Designing a minibinder for a nuclear transport factor 2 family protein

How can a small helical protein cover a surface that mixes aromatic and aliphatic side chains with charged ones, most of them acidic? Hydrophobic groups gain from burial, but a charge taken out of water needs a partner. A site on a nuclear transport factor 2 family protein from Pseudomonadota poses this problem for a 67-residue minibinder, which meets it with helices 1 and 3.

Target sequence: MSREAAYARIHAARGKLPRERIETAVRAFQATYARKDWQARAALLSEDVVFEDTVGVPPPAIGRQAAADYFRLIIESGWNVEMDPQKIVVMGDEAFVITHGKWGVEGEEPARLMLIHNFKFNEQGEIRHVRIAYDEQCLML

Starting binder: LTPEQEKIKAENLRLYRKVKRSDDEKEQIEIIEYVERKADEEKDPESKLIYLIALKFPILMYALKNN

In silico complex, binder last:
Amino acid sequence: MSREAAYARIHAARGKLPRERIETAVRAFQATYARKDWQARAALLSEDVVFEDTVGVPPPAIGRQAAADYFRLIIESGWNVEMDPQKIVVMGDEAFVITHGKWGVEGEEPARLMLIHNFKFNEQGEIRHVRIAYDEQCLML
Amino acid sequence: LTPEQEKIKAENLRLYRKVKRSDDEKEQIEIIEYVERKADEEKDPESKLIYLIALKFPILMYALKNN
């Protein structure tokens, strides 16, 4: 039995997108906050995206325009958000990401987080669902 | 941002910094509750979202200082 045949037995839920494409899209998406480019961030999303902060504040953004407005208002309100993916696990057309966040105001000491993202992709390689999991247990003291 | 939204932004940043500098947990909580009330009262959807976004930052700072 070849190595490829053995690995295929645990890869039964493969998606339609190459893993590298998903990883690249995740890294591109996470990089947009640091450069304050909400338009590029929104352009990576599908028209019917659900962008969901699992703590429920604010409520989920439904649709690309609502997500774009959410990203714009974070940036225009003077908040600095940096997201640094530490590990990206691709399964199917999904990614599960351990992310280090620095959230606050530019030039000031931020809150530092270890948080978890989930990304789901459509067949065109657009992000159709984002969930961000965090609370006080994620704080990096 | 509109002129009204610029006022909201300035207030939210001031309050966030007050939470960050404060050594009084009760004061920190009162500031967070104030921003929650402002969000609840706000009728304009975009201004309401500005308040809701802002809540995350002082809450996380409060948790950092008192955890």

All structures and effects on binding here are a prediction model's guesses, presumably reasonable ones, and none is measured. Each mutant is built on the best design so far and compared with it, and its edits are dropped unless stated otherwise. Target residues are labelled as such; all others belong to the binder.

1. On helix 1, N12 grazes target W79 and R17 forms a salt bridge with target E108. What follows from N12→E and R17→H? Prediction: The calculation strongly disfavors the mutant. It finds no reliable pose, so new contacts cannot be read. Removing a positive charge and adding a negative one plausibly suits this acidic site poorly.

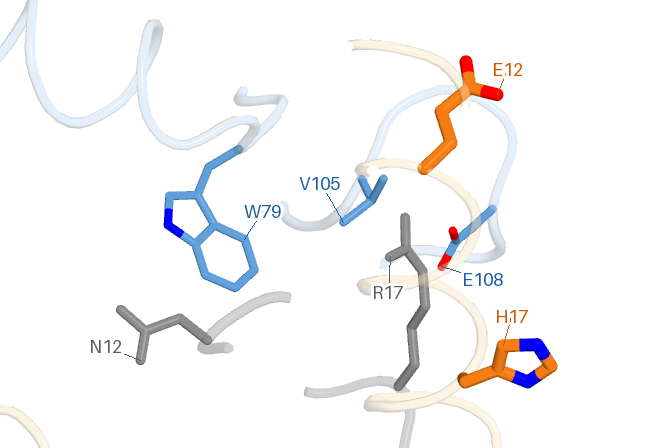
N12→E and R17→H laid onto the earlier pose, with old side chains gray, new ones orange, and target W79, V105 and E108 blue. Only one of the repeated predictions is pictured each time, with dashes for its possible hydrogen bonds; the text counts only contacts that most of the models share.

2. R17 pairs with target E108, while A54 on helix 3 rests against target W79. How do R17→S and A54→I fare? Prediction: Predicted affinity is much lower. S17 hardly reaches target E108, I54 still meets target W79, and L60 leaves target L113. The broken salt bridge, crowding by the larger isoleucine, or both could be responsible.

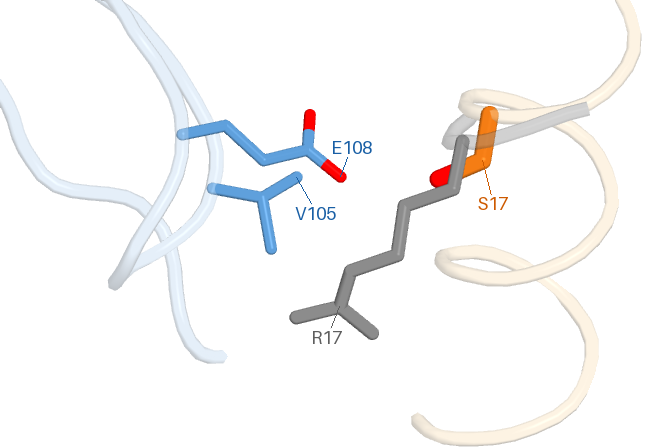
R17→S beside target V105 and E108.

3. N12 brushes target W79, and I53 on helix 3 sits against target Y70, L73 and I74. What do N12→A and I53→L do? Prediction: The pair is predicted to be deleterious. A12 has no lasting contact. L53 keeps the old partners and adds target P58, but A54 loses target W79 and F57 loses target V81. Differently branched at position 53, the side chain may shift how its neighbors sit.

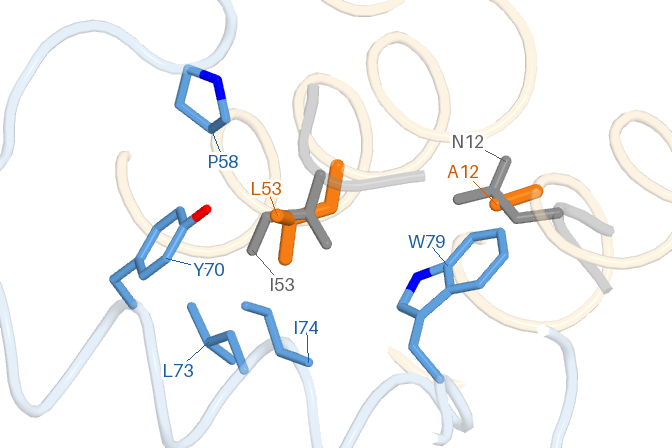
I53→L and N12→A among target P58, Y70, L73, I74 and W79.

4. On helix 1, K9 lies against target E76 and S77 and hydrogen-bonds to the former's backbone, while L13 touches target W79. What is the effect of K9→R with L13→N? Prediction: Predicted affinity is lower. R9 retains only target S77, and N13 meets target V105 in place of the tryptophan. Losing the hydrogen bond and some hydrophobic cover for the ring probably outweighs the new contacts Y16 makes with target W103 and G104.

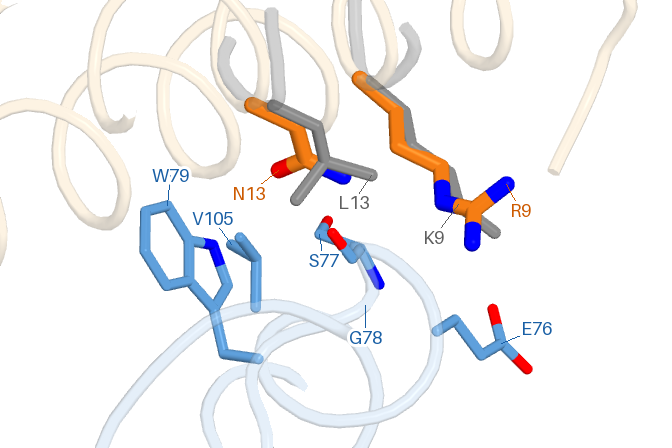
L13→N and K9→R near target E76, S77, W79 and V105.

5. Neither E4 on helix 1 nor E27 on helix 2 touches the target consistently. Do E4→R and E27→V matter? Prediction: Together they are predicted to be about neutral. The new side chains also make no lasting contact, which presumably explains why such large chemical changes are tolerated.

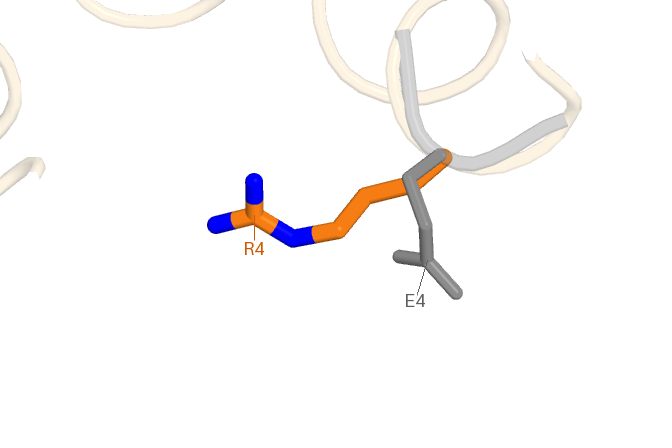
E4→R, with no target residue close enough to draw.

6. On helix 3, E46 forms a salt bridge with target R72 and touches target L73, while L52 rests on target P58. What comes of E46→L and L52→T? Prediction: This mutant is disfavored by the calculation. L46 keeps target L73 but cannot pair with the arginine, and T52 meets target V57 and P58. The missing ion pair is a likely cost, though threonine's polarity may contribute.

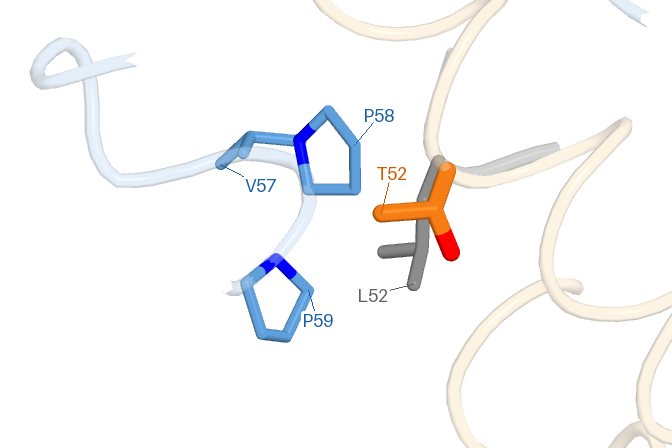
L52→T next to target V57, P58 and P59.

7. K9 hydrogen-bonds to the backbone of target E76, and L49 on helix 3 contacts target P58 and L73. How does the design respond to K9→H and L49→I? Prediction: The edits are predicted to be strongly deleterious. H9 bonds instead to the backbone of target S77 and touches target W79. I49 trades target P58 for target Y70, and F57 loses target V81. The shorter histidine and the β-branched isoleucine may seat the helices less well.

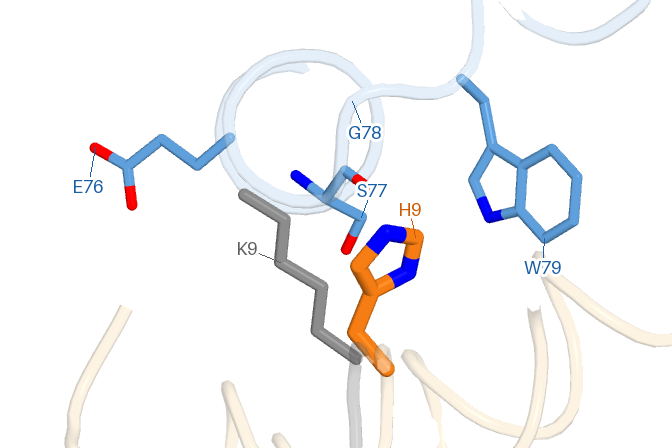
K9→H with target E76, S77, G78 and W79.

8. On helix 1, Y16 lies against target W79 and V105, and K20 forms a salt bridge with target E108. What happens with Y16→N and K20→Q? Prediction: Predicted affinity falls sharply. No dependable placement of the binder emerges. The mutant gives up an aromatic surface and a positive charge at once, and either might be needed to hold helix 1 in place.

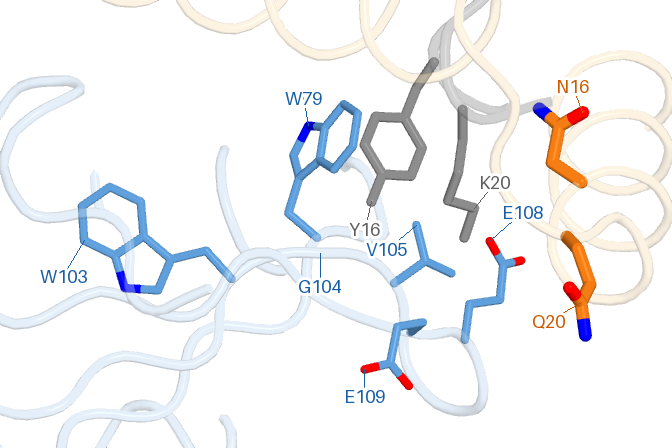
Y16→N and K20→Q laid onto the earlier pose, near target W79, W103, V105 and E108.

9. E46 pairs with target R72 and touches target L73, while L55 on helix 3 skims target V57. What do E46→L and L55→K bring? Prediction: The calculation disfavors them. L46 contacts target D69 and L73, K55 remains marginal, and L60 loses target L113. As in mutant 6, the salt bridge disappears, suggesting that it is useful, although E46→L has a companion edit both times.

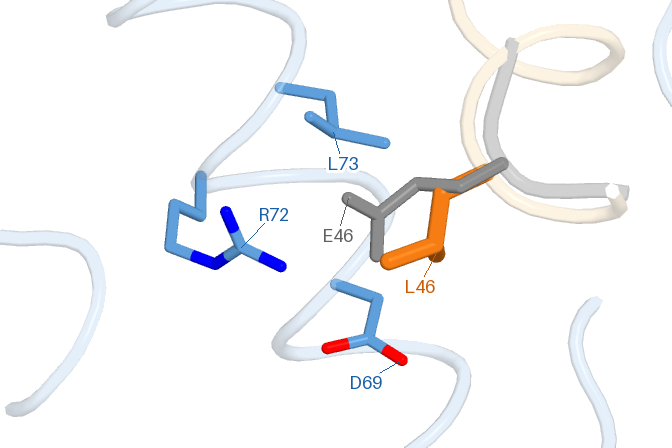
E46→L beside target D69, R72 and L73.

10. E4 has no regular partner, whereas F57 on helix 3 contacts target W79, V81, W103 and G104. What results from E4→R and F57→L? Prediction: Predicted affinity is higher, and both edits are carried forward. R4 still has no partner. L57 sits against target W103 and A111, K56 gains target W103, and L60 reaches target D135 and E136. Some contacts go, including the salt bridge from K20 to target E108. The smaller leucine may let helix 3 settle more comfortably, and mutant 5 suggests that E4→R contributes little.

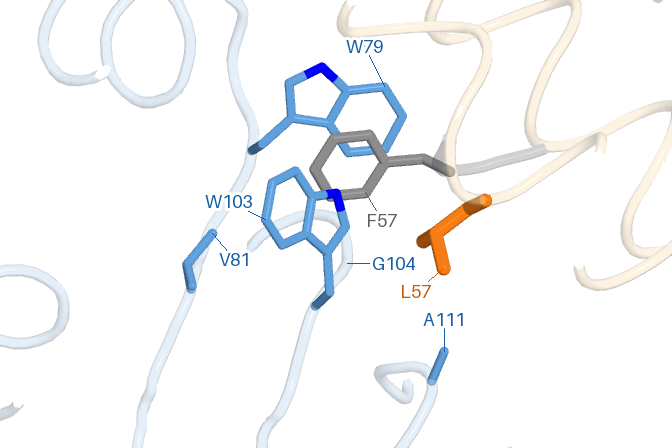
F57→L among target W79, V81, W103, G104 and A111.

11. E27 lacks a stable contact, and L57 now meets target W103 and A111. What about E27→I with L57→F? Prediction: This combination is predicted to be deleterious. I27 finds no partner. F57 recovers its earlier contacts, while K56 loses target W103 and L55 loses target V57. Because R4 remains and position 27 lies outside the interface, leucine at position 57 is the likely source of the earlier gain, even though phenylalanine touches more of the target.

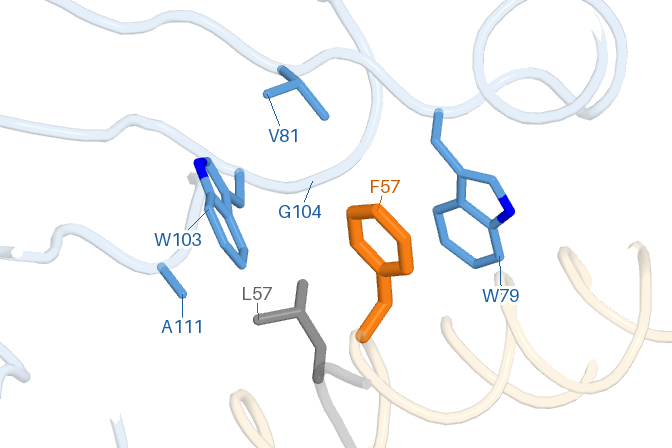
L57→F among target W79, V81, W103, G104 and A111.

12. On helix 3, I53 contacts target Y70, L73 and I74, and A63 touches target E136. How do I53→M and A63→E compare? Prediction: They are strongly disfavored by the calculation. M53 keeps those partners and adds target P58, while E63 places a negative charge close to target E136. Repulsion is a plausible cause. Methionine, like leucine in mutant 3, may also fit less well than isoleucine.

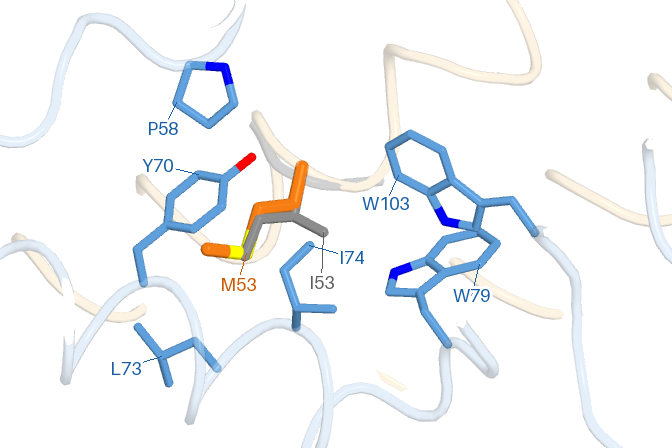
I53→M with target P58, Y70, L73 and I74.

13. R17 lies along target E108 and forms a salt bridge with it, while A54 now only grazes target W79. What do R17→N and A54→V change? Prediction: Predicted affinity is far lower. N17 scarcely meets target E108, V54 brushes target S77, and both L13 and Y16 lose target W79. This echoes mutant 2, but both mutants remove the arginine and enlarge position 54, so lost charge pairing cannot be separated from possible crowding.

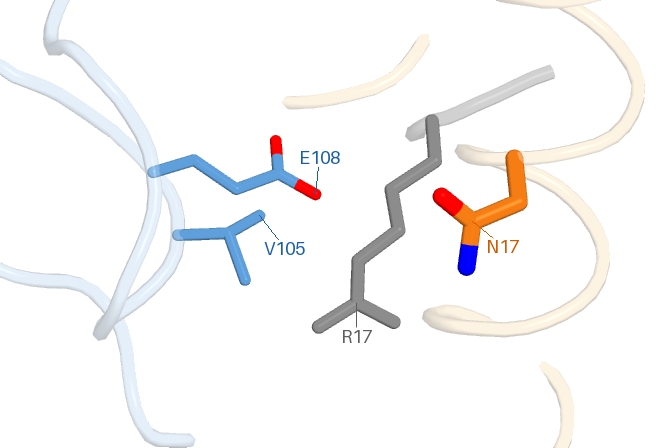
R17→N near target V105 and E108.

14. On helix 3, I50 touches target L73, and L60 rests against target Y134, D135 and E136. What is expected from I50→F and L60→I? Prediction: A strongly deleterious effect is predicted. F50 still contacts target L73, but I60 switches to target W103 and L113. L57 loses target A111, and A63 loses target E136. Extra bulk at one position or altered branching at the other may displace the helix.

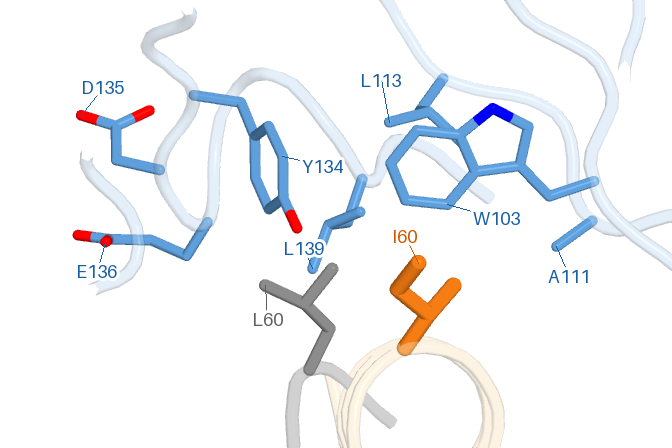
L60→I among target W103, L113, Y134, D135 and E136.

15. I50 contacts target L73. Further along helix 3, K56 forms a salt bridge with target D53, hydrogen-bonds to target Y70 and Y134, and touches target W103. How do I50→N and K56→V fare? Prediction: The calculation disfavors the pair. N50 keeps its contact and adds a hydrogen bond to target S77. V56 meets target P58, W103 and Y134, while L49 and L52 lose target P58. The new contacts probably cannot replace the lysine's polar network.

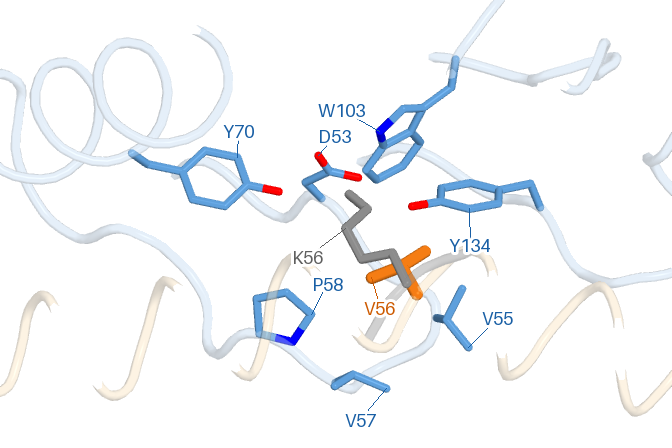
K56→V with target D53, P58, Y70, W103 and Y134.

16. K20 hydrogen-bonds to the backbone of target E109, and N67 at the binder's C terminus has no persistent contact. What follows from K20→R and N67→K? Prediction: Predicted affinity is essentially unchanged. R20 keeps the hydrogen bond, both it and R21 gain salt bridges to target E108, and K67 grazes target E136. The added contacts do not explain the flat result; perhaps the ion pairs only repay the cost of shedding water.

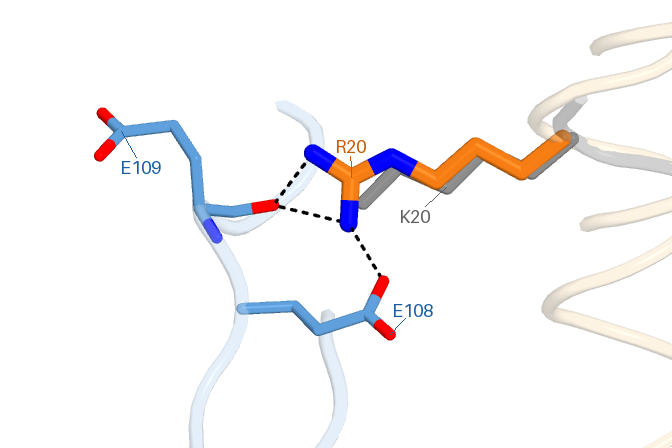
K20→R beside target E108 and E109.

17. Near the end of helix 3, L64 touches target L139, while N67 has no settled partner. What is the effect of L64→K and N67→Q? Prediction: The mutant is favored by the calculation and, with both edits, becomes the best design so far. K64 keeps target L139, hydrogen-bonds to its backbone and also lies against target E136, which Q67 merely brushes. Lysine plausibly offers a hydrocarbon stem for packing and a positive tip for an acidic neighborhood, though the glutamine's share is not isolated.

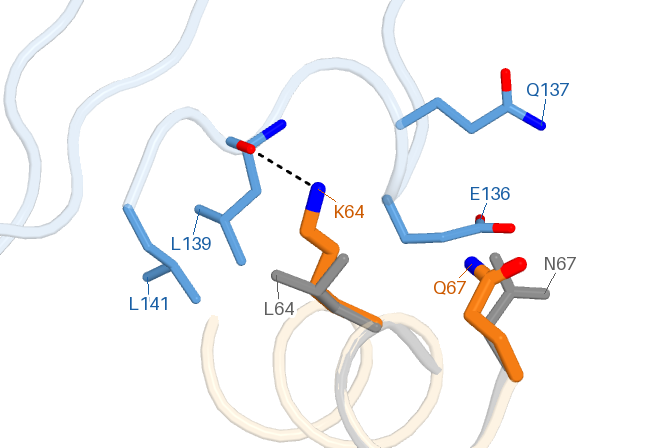
L64→K and N67→Q near target E136, Q137, L139 and L141.

18. L49 contacts target P58, Y70 and L73, while K64 touches target E136 and L139 and bonds to the latter's backbone. What happens with L49→Y and K64→E? Prediction: Predicted affinity is lower. Y49 keeps the same partners, but E64 retains only side-by-side packing with target L139. A carboxylate cannot donate the hydrogen bond and may be repelled by target E136; the bulk of tyrosine could also cost something.

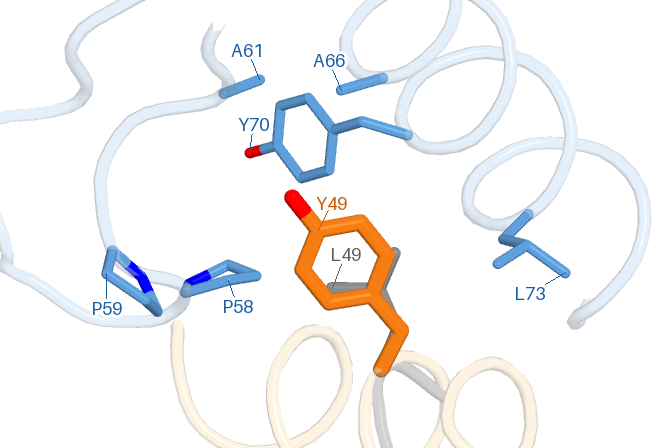
L49→Y among target P58, Y70 and L73.

19. L52 rests on target V57 and P58, and K64 engages target E136 and L139 as before. What do L52→I and K64→E do? Prediction: They are predicted to be deleterious. I52 loses target V57, and E64 again gives up target E136 and the backbone hydrogen bond. A similar outcome with a different companion edit points toward the charge reversal, without clearing the isoleucine.

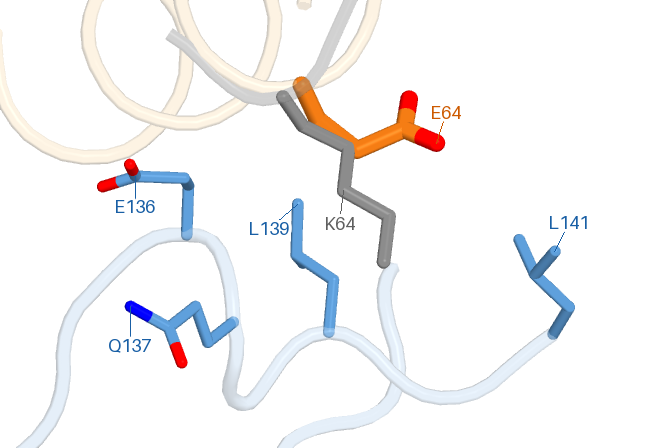
K64→E beside target E136, Q137, L139 and L141.

The best design overall is mutant 17, which carries E4→R, F57→L, L64→K and N67→Q. Its predicted affinity is higher than that of the starting binder, and its interface is modelled with confidence.

Final binder: LTPRQEKIKAENLRLYRKVKRSDDEKEQIEIIEYVERKADEEKDPESKLIYLIALKLPILMYAKKNQ

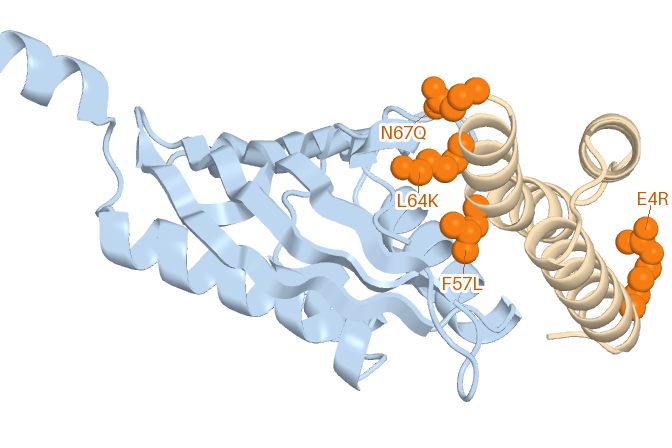
The whole final complex, with the target pale blue, the binder pale orange, and side chains that differ from the start as orange spheres.

What does this target want from a binder? The predictions favor a closely fitted aliphatic face on helix 3. L49, I50, L52 and I53 cover target V57, P58, Y70, L73 and I74, while L57 meets target W103 and A111, and L60 reaches target Y134 through E136. On helix 1, hydrophobic L13 and aromatic Y16 cover target W79.

Around this face, the predictions favor charged side chains with specific partners: R17 with target E108, E46 with target R72, and K56 with target D53 and Y70. Lysines at positions 9, 20 and 64 donate hydrogen bonds to the target backbone, and arginine appears acceptable at position 20. Positions 4, 27 and 67 seem tolerant.

Because the edits come in pairs, advice about any single position is an inference. With that caution, the predictions favor leucine over phenylalanine at position 57, a small residue at position 54, and the existing branching at positions 49, 52, 53 and 60. They argue against removing the salt bridges at positions 17, 46 and 56, putting small polar residues in place of those covering target W79, or placing acidic side chains at positions 63 and 64, next to target E136.